A surface that mixes charge with grease poses a double problem: a binder must cover the hydrocarbon without leaving the neighbouring charged groups stripped of both water and partners. The target here, the Act minimal PKS acyl carrier protein from Actinomycetes, offered such a surface, with carboxylates and arginines among aliphatic side chains on helices and loops. The binder was an antibody Fv. All structures and binding outcomes below were computer predictions, and none was measured.

The target sequence: MITLTITDFGRIVESCVGTGNVAALDTAALDTEFADLGIDSLAVYEIVTRLQDELGVRISDDEIERLTTPRALIAFVNEGLAADV

The starting Fv: VH: QVQLQESGPGLVEPSGTLSLTCAVSGGSIESGYVLTWVRQTPGTGLEWIGEILSDGKTAYNPSLKSRVTISVDKSKNQFSLKLSSVIAADTAAYYCARGYELDPEELYWGQGTLVTVSS VL: DIQMTQSPSSLSASVGDRVSITCRASQNIHGYLNWYQQKPGKAPKLLINAASSLLSGVPSRVSGSGSGTDFTLTISSLQSEDFATYYCQQYLRNPLTFGQGTKVEIK

Co-folded model of the target and the binder:
């Protein structure tokens, strides 16, 4: 099964918002809301677009709105990858 | 400390069923964990057999898909591999692993067990 | 299936040498690549996730680079404990696939 890790997610975040523009993503950051990490809604949209492009997953606008933490988004993506095997 | 240990018969007759169990101690096998079987031979190297997720969904290597079943026994904190209709080419070291979908540091392997398919 | 091809199949080097192992994917895997080290009689040990990110406890002389189809594992100053076989592994698409391995012999 394809597994998006927090390290993969961090790479994608850095590519979208630039190195050093957000706090380092670690296990404590998994449950911190994107806004509190310095990742605004436009940046979240760019991150989601990159995830869809690289992994072939689909994430609706409603899902983007409710998936407000790294853990929630990563888990949603990984669940979608398993379903489409 | 999380530890994984494979167990099962080391010798299986051709056309029989290879059956292995992975016991997990010191950690959970539920909620976000990915439970995996991998095998290794000198000739074919490392080969991913398949996995089972915490919601029970499985994914199998297409080369083995018709013969493989991976399952979980939550009450024993164990997961299992069954490979039916075995042939000599199924002789390998079999490893179980538990990964966590979010954190690559949470990857733990068993020590491996050799299974020989011999008439 | 995504085929992973490593080069070389084996190498010999002295302590202190710089060693590089290459891994080529048959199609674009972006950065979804792991590197493992395996010593005889042991399970593989994950060294690098996401092409370049070192796991805890991995010495800084080990590094990974590359994206797309071409990846490199580098050990900048080989030590005796680096004697092992190294595998790359893609995790973009099922089935997950490994390179055939590179045996590093120190002498």
């Amino acid at each position: 099964m394809i597994t998006l890790t927090i390290t993969d997610f961090g790479r994608i975040v850095e590519s979208c918002v630039g190195t050093g523009n957000v706090a380092a993503l670690d296990t404590a950051a998994l449950d911190t809301e994107f806004a509190d990490l310095g990742i605004d809604s436009l940046a979240v949209y760019e991150i989601v677009t990159r995830l869809q492009d690289e992994l072939g997953v689909r994430i609706s606008d409603d899902e983007i709105e409710r998936l407000t933490t790294p853990r929630a988004l990563i888990a949603f993506v990984n669940e979608g990858l398993a379903a489409d095997v | 400390q999380v530890q994984l240990q494979e167990s099962g018969p080391g010798l299986v007759e051709p056309s029989g069923t290879l059956s292995l169990t992975c016991a997990v101690s010191g950690g959970s096998i539920e909620s976000g964990y990915v439970l995996t079987w991998v095998r290794q031979t000198p000739g074919t190297g490392l080969e991913w057999i398949g996995e089972i997720l915490s919601d029970g969904k499985t994914a199998y290597n297409p080369s083995l898909k018709s013969r493989v079943t991976i399952s979980v026994d939550k009450s024993k904190n164990q997961f299992s591999l069954k490979l039916s209709s075995v042939i000599a080419a199924d002789t390998a070291a079999y490893y179980c692993a538990r990964g966590y979908e979010l954190d690559p540091e949470e990857l733990y392997w068993g020590q491996g067990t050799l299974v020989t398919v011999s008439s | 299936d995504i085929q992973m091809t490593q080069s070389p199949s084996s190498l010999s080097a002295s302590v202190g040498d710089r060693v590089s192992i290459t891994c080529r994917a048959s199609q674009n895997i972006h950065g979804y690549l792991n590197w493992y080290q395996q010593k005889p009689g042991k399970a593989p040990k994950l060294l690098i996730n996401a092409a370049s990110s070192l796991l805890s406890g991995v010495p800084s002389r080990v590094s990974g680079s590359g994206s797309g189809t071409d990846f490199t594992l580098t050990i900048s100053s080989l030590q005796s404990e680096d004697f092992a076989t190294y595998y790359c592994q893609q995790y973009l698409r099922n089935p997950l696939t490994f390179g055939q391995g590179t045996k590093v012999e120190i002498k």

Heavy-chain residues carry the prefix H:, light-chain residues L:, and target residues none; numbering runs sequentially along each chain. In the starting model, CDR-H3 lay against I6, L30, R71, I74 and N78, CDR-H2 faced E79 and A82, and the light chain covered T5, D8, E54 and L55.

The first candidate combined L:Y91V and L:N94I in CDR-L3, and ranked far below the starting design for predicted binding. L:Y91 had rested against T3 and D8 and hydrogen-bonded to D8, while L:N94 only grazed I2 and V85. No reliable complex emerged. Valine lacks tyrosine's reach and hydroxyl, a plausible cause, although the two mutations were not separated.

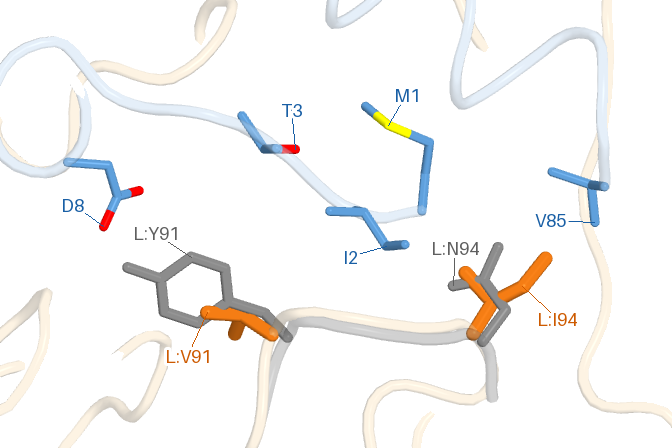
L:Y91V and L:N94I laid onto the earlier pose near I2, T3 and D8, with old side chains gray, new ones orange and target residues blue. These views use one predicted model apiece and draw its polar contacts as dashes; the description keeps to bonds found in a majority of the models.

H:L102P, in CDR-H3, looked like a wash in silico. The leucine had contacted L30, R71 and I74 and shared a main-chain hydrogen bond with I6. Proline kept that bond and lay against T5, I6, L30 and I74. Since proline has no amide hydrogen, the bond presumably used its carbonyl, while its ring still supplied hydrocarbon.

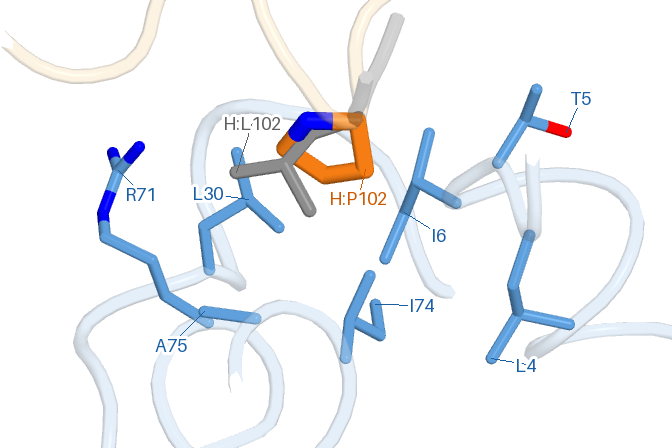
H:L102P beside T5, I6, L30, R71 and I74.

With L:S53T and L:R93F together, predicted engagement fell far below the best design so far. The CDR-L2 serine had only brushed T7, and the CDR-L3 arginine I2 and L55. The model found no convincing placement for the variant, and such faint contacts did not explain why.

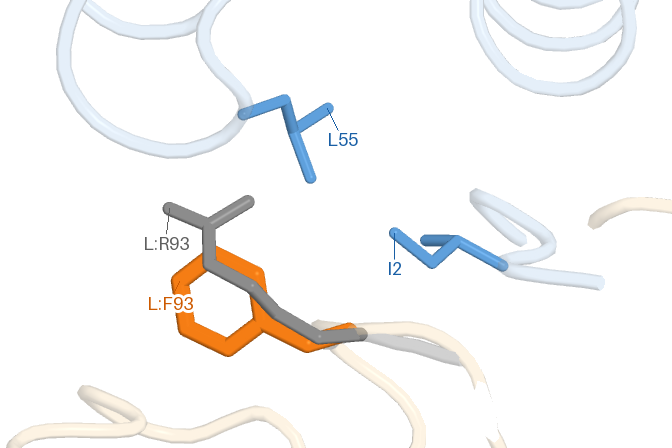
L:R93F laid onto the earlier pose near I2 and L55.

The next candidate carried L:Y91K, L:L92S and L:R93Y, and ranked far lower for predicted binding. Its docking was uncertain. Lysine might in principle have paired with D8, but it could not reproduce the flat ring that had covered T3 and D8. The other two positions had made only marginal contacts, yet their share of the loss remained unknown.

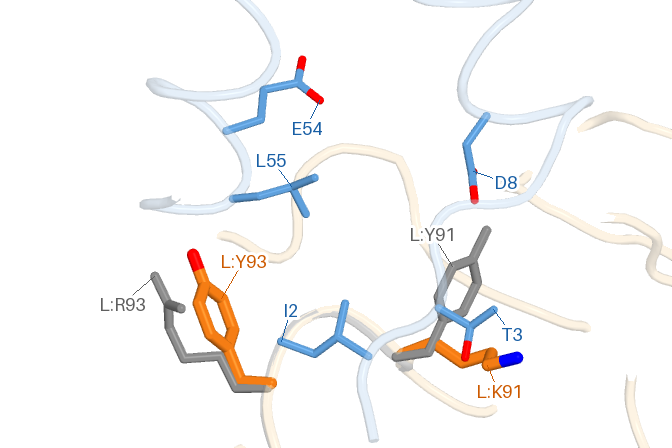
L:Y91K and L:R93Y laid onto the earlier pose near T3, D8 and L55.

Checked on its own, L:L92I made little difference to computed binding. Leucine had skimmed I2, E54 and L55, and isoleucine skimmed the last two. Moving a methyl branch apparently mattered little where contact was so light.

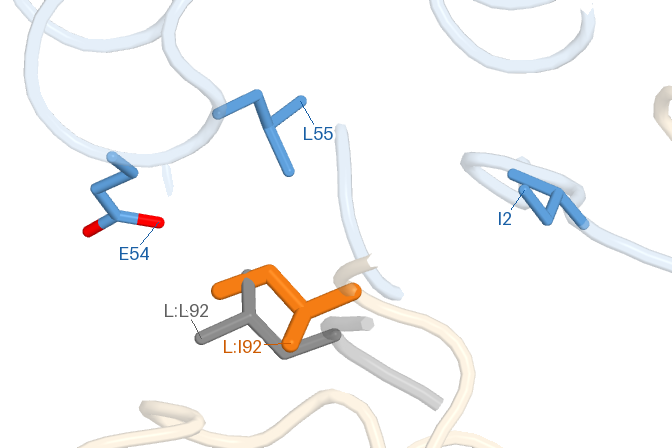
L:L92I near I2, E54 and L55.

For H:Y100V with L:R93L, modelled engagement was greatly reduced, and no dependable pose remained. Valine could not replace the hydrogen bond from the CDR-H3 tyrosine to R71, and leucine removed a positive charge from a loop facing an acidic protein. Either could have contributed.

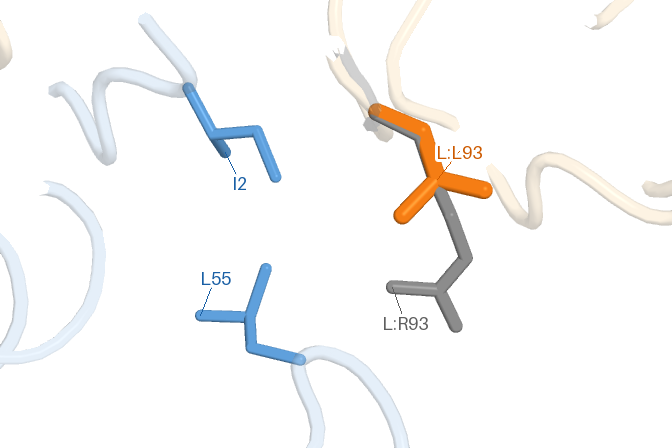
L:R93L laid onto the earlier pose near I2 and L55.

L:Y32F with L:R93E ranked far beneath the best design so far in predicted binding. L:Y32, in CDR-L1, had lain across D8, E54 and L55 and hydrogen-bonded to E54. Phenylalanine lacked the hydroxyl for that bond, and glutamate introduced negative charge near an already acidic patch. Both were plausible liabilities, but the model gave no trustworthy complex in which to distinguish them.

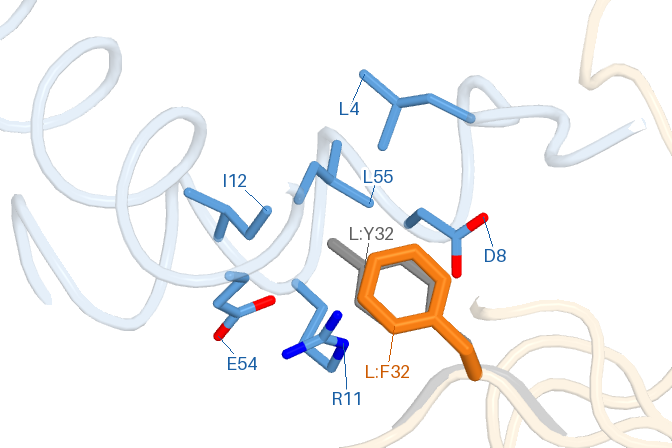
L:Y32F laid onto the earlier pose near D8, R11, E54 and L55.

H:Y100Q with L:A50R looked like a severe downgrade in silico, again without a settled pose. The tyrosine that bonded to R71 was gone, and the small CDR-L2 alanine tucked against T7 and D8 had become a long cation. Crowding may have outweighed any attraction to D8. The starting design was still the best so far.

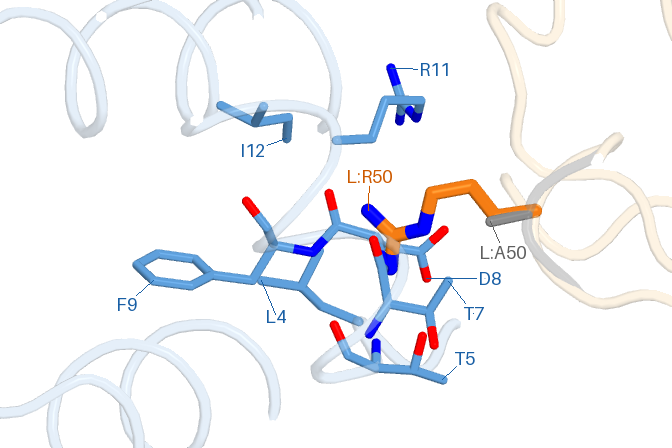
L:A50R laid onto the earlier pose near T5, T7 and D8.

The CDR-H3 pair H:E101Q and H:L102I improved predicted engagement, and both were carried forward. The glutamate had leaned on N78 and hydrogen-bonded to it through its own backbone; glutamine lay against T3 and N78. Isoleucine kept leucine's contacts and main-chain bond, and added packing against I6. Shedding a negative charge near E79 and filling the hydrophobic patch more closely were both reasonable explanations, though neither was isolated.

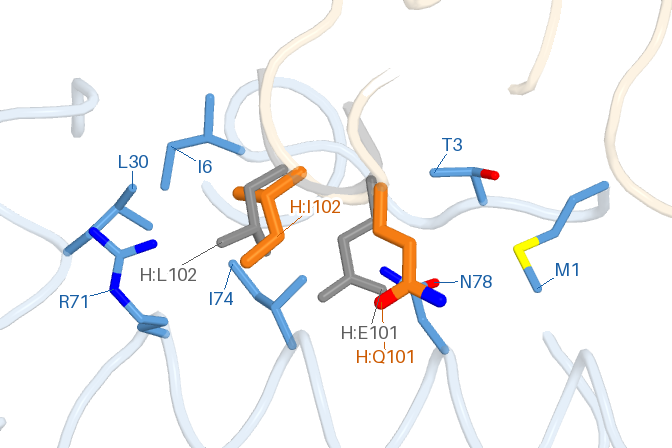
H:E101Q and H:L102I among T3, I6, L30, I74 and N78.

H:D55S with L:L96A ranked above the best design so far for predicted binding, and the pair was kept. The CDR-H2 aspartate, close to the like-charged E79 in the starting model, had no stable partner by this stage. Serine hydrogen-bonded to E79, while H:L53 gained packing against that residue and H:K57 bonded to its backbone. In CDR-L3, alanine gave up leucine's contacts with M1 and I2, and H:W109 now met M1. Trading an acid for a hydrogen-bond donor made chemical sense, but the gain belonged to the pair.

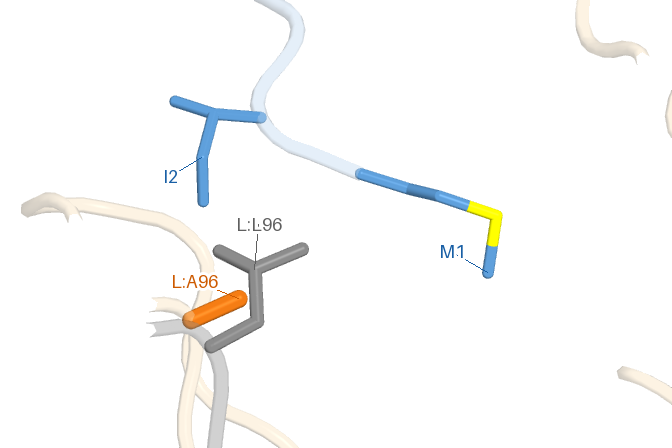
L:L96A beside M1 and I2.

H:Q101R alone looked like a major downgrade in the calculations. Glutamine had sat against N78, its backbone hydrogen-bonded to that residue; with arginine, the complex could not be placed reliably. Removing negative charge here thus did not imply that positive charge would help. Arginine was perhaps too long for the space.

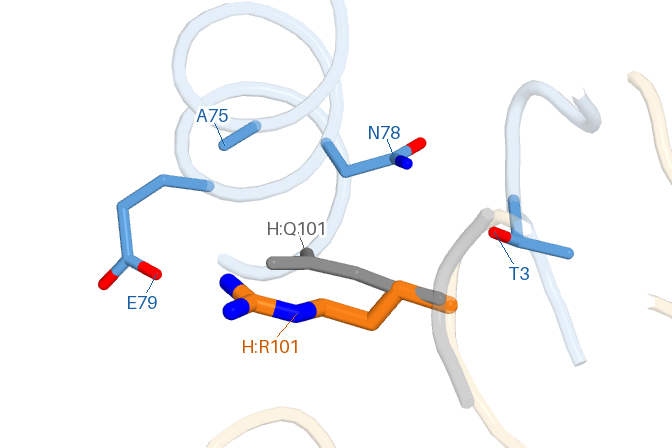
H:Q101R near T3, A75, N78 and E79.

With L:Y32Q, predicted engagement was reduced. The tyrosine had by now hydrogen-bonded to both R11 and E54 while covering D8, E54 and L55. Glutamine retained only the contact with D8. Polarity alone was evidently insufficient; the rigid ring probably both covered the surface and positioned the hydroxyl.

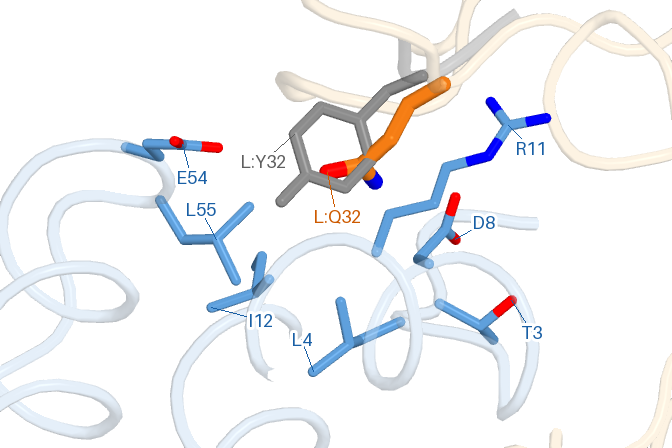
L:Y32Q among D8, R11, E54 and L55.

L:S53Q ranked about level with the best design so far in computed binding. The longer side chain turned a glancing touch on T7 into real packing, but this brought no evident reward, and the serine stayed.

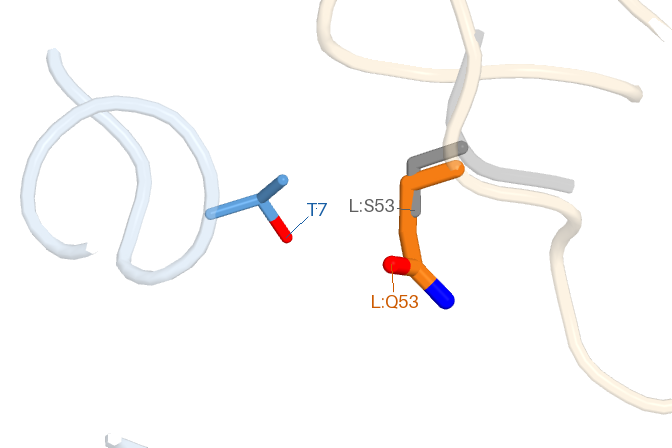
L:S53Q beside T7.

H:Y100Q with L:L92W looked like a downgrade in silico. Glutamine lost the bond to R71 and found no lasting partner. Tryptophan exchanged leucine's packing on L55 for a hydrogen bond to the E54 backbone. Elsewhere, H:Q101 bonded to E79 and L:Y32 reached L4, while H:W109 left M1. The new contacts apparently did not repay the losses.

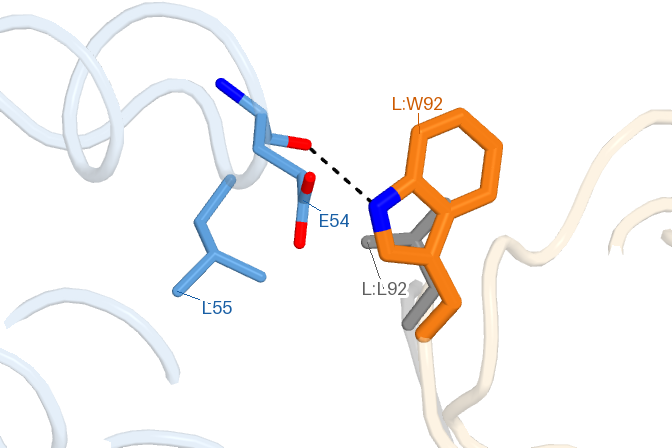
L:L92W beside E54 and L55.

H:T58A, in CDR-H2, improved modelled engagement and was carried forward. Threonine had just grazed A82, and alanine just grazed A82 and D84, so local contacts explained little. The larger change was at the target's N-terminus: M1 left H:T36 and H:W109 for H:V34 and H:E51, and I2 settled against H:W48. The smaller residue may have acted indirectly by permitting this rearrangement.

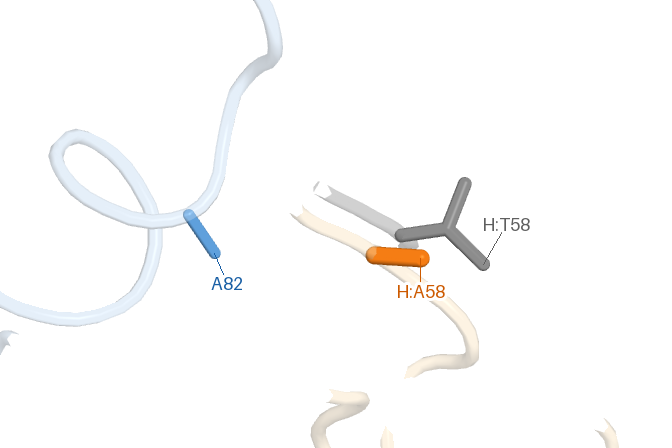
H:T58A near A82.

The triple mutation H:S54G, H:Y100D and L:H30Y ranked higher for predicted binding and became the best design so far. Neither serine nor glycine at H:54 held a steady contact. Aspartate at H:100 gave up the bond to R71 and barely reached M1, while tyrosine at L:30 lay against E54 as histidine had. H:Q101 also lost contacts with A75 and N78. These changes did not account for the gain, but they showed that H:Y100 was dispensable in this setting, although earlier candidates lacking it had fared poorly.

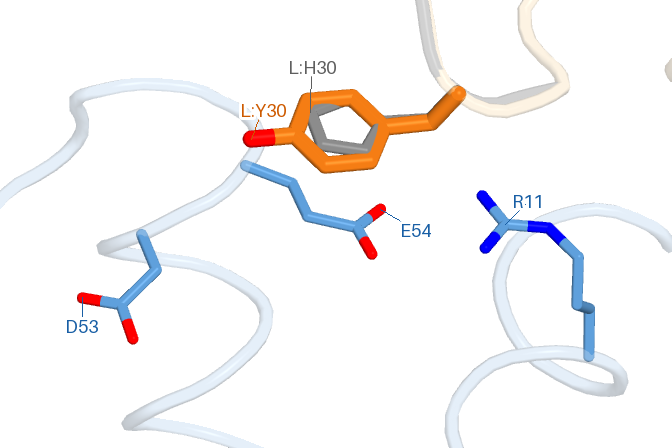
L:H30Y near R11, D53 and E54.

H:A58F came out as a wash in silico and was not kept. Where alanine had hardly touched A82, phenylalanine packed against V85 and its main chain hydrogen-bonded with those of A82 and D84. H:K57 replaced H:A59 against A82, and H:Q101 bonded to E79. Securing the target's possibly flexible tail may have cost as much as it returned.

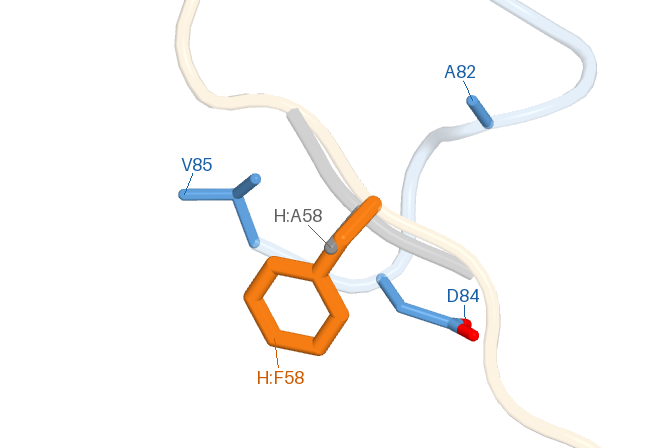
H:A58F beside A82, D84 and V85.

With H:L53Y and L:Y30M, predicted engagement dropped below the best design so far. The CDR-H2 tyrosine kept leucine's contacts with E79 and A82, added packing on N78 and bonded to its backbone, and H:Q101 bonded to E79. Methionine still met E54. However, H:V34 lost M1, and both H:W48 and H:E51 lost I2. Loosening of the N-terminus may have outweighed the local gains, though neither mutation could be singled out.

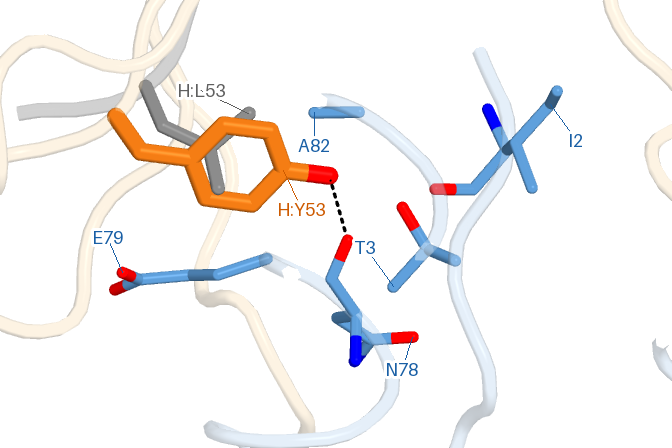
H:L53Y near I2, N78, E79 and A82.

The best design overall therefore carried H:S54G, H:D55S, H:T58A, H:Y100D, H:E101Q, H:L102I, L:H30Y and L:L96A. It ranked far above the start for predicted binding, with a confidently modelled interface.

Its sequence: VH: QVQLQESGPGLVEPSGTLSLTCAVSGGSIESGYVLTWVRQTPGTGLEWIGEILGSGKAAYNPSLKSRVTISVDKSKNQFSLKLSSVIAADTAAYYCARGDQIDPEELYWGQGTLVTVSS VL: DIQMTQSPSSLSASVGDRVSITCRASQNIYGYLNWYQQKPGKAPKLLINAASSLLSGVPSRVSGSGSGTDFTLTISSLQSEDFATYYCQQYLRNPATFGQGTKVEIK

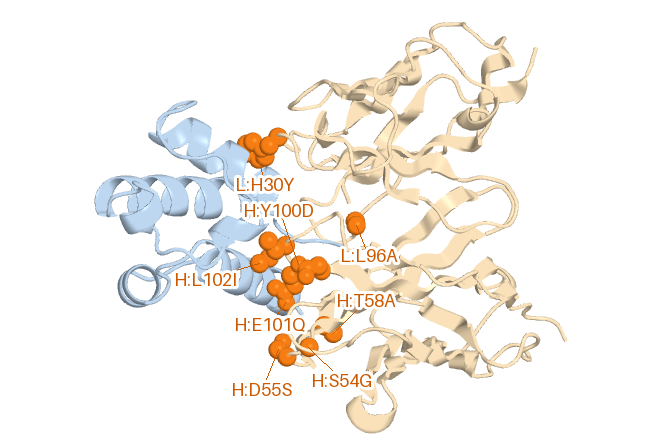
The final complex, with the target pale blue, the binder pale orange and side chains that differ from the start as orange spheres.

For this target, the predictions favored a compact hydrophobic residue at H:102, covering I6, L30 and I74 while its backbone bonded with I6. They favored tyrosine at L:32, bridging R11 and E54, and were consistent with keeping tyrosine at L:91 against D8 and a small residue at L:50. Near N78 and E79, the preferred designs had neutral polar side chains, glutamine at H:101 and serine at H:55. Alanine at H:58 accompanied an N-terminus held by H:V34, H:W48 and H:E51. Arginine at L:93, finally bonded to the backbone of E54 and L55, seemed worth keeping, since every candidate replacing it fell sharply, though always with other mutations present. The predictions argued against arginine at H:101 and against giving up the ring at L:32, and they did not reward extra contacts at the rim for their own sake.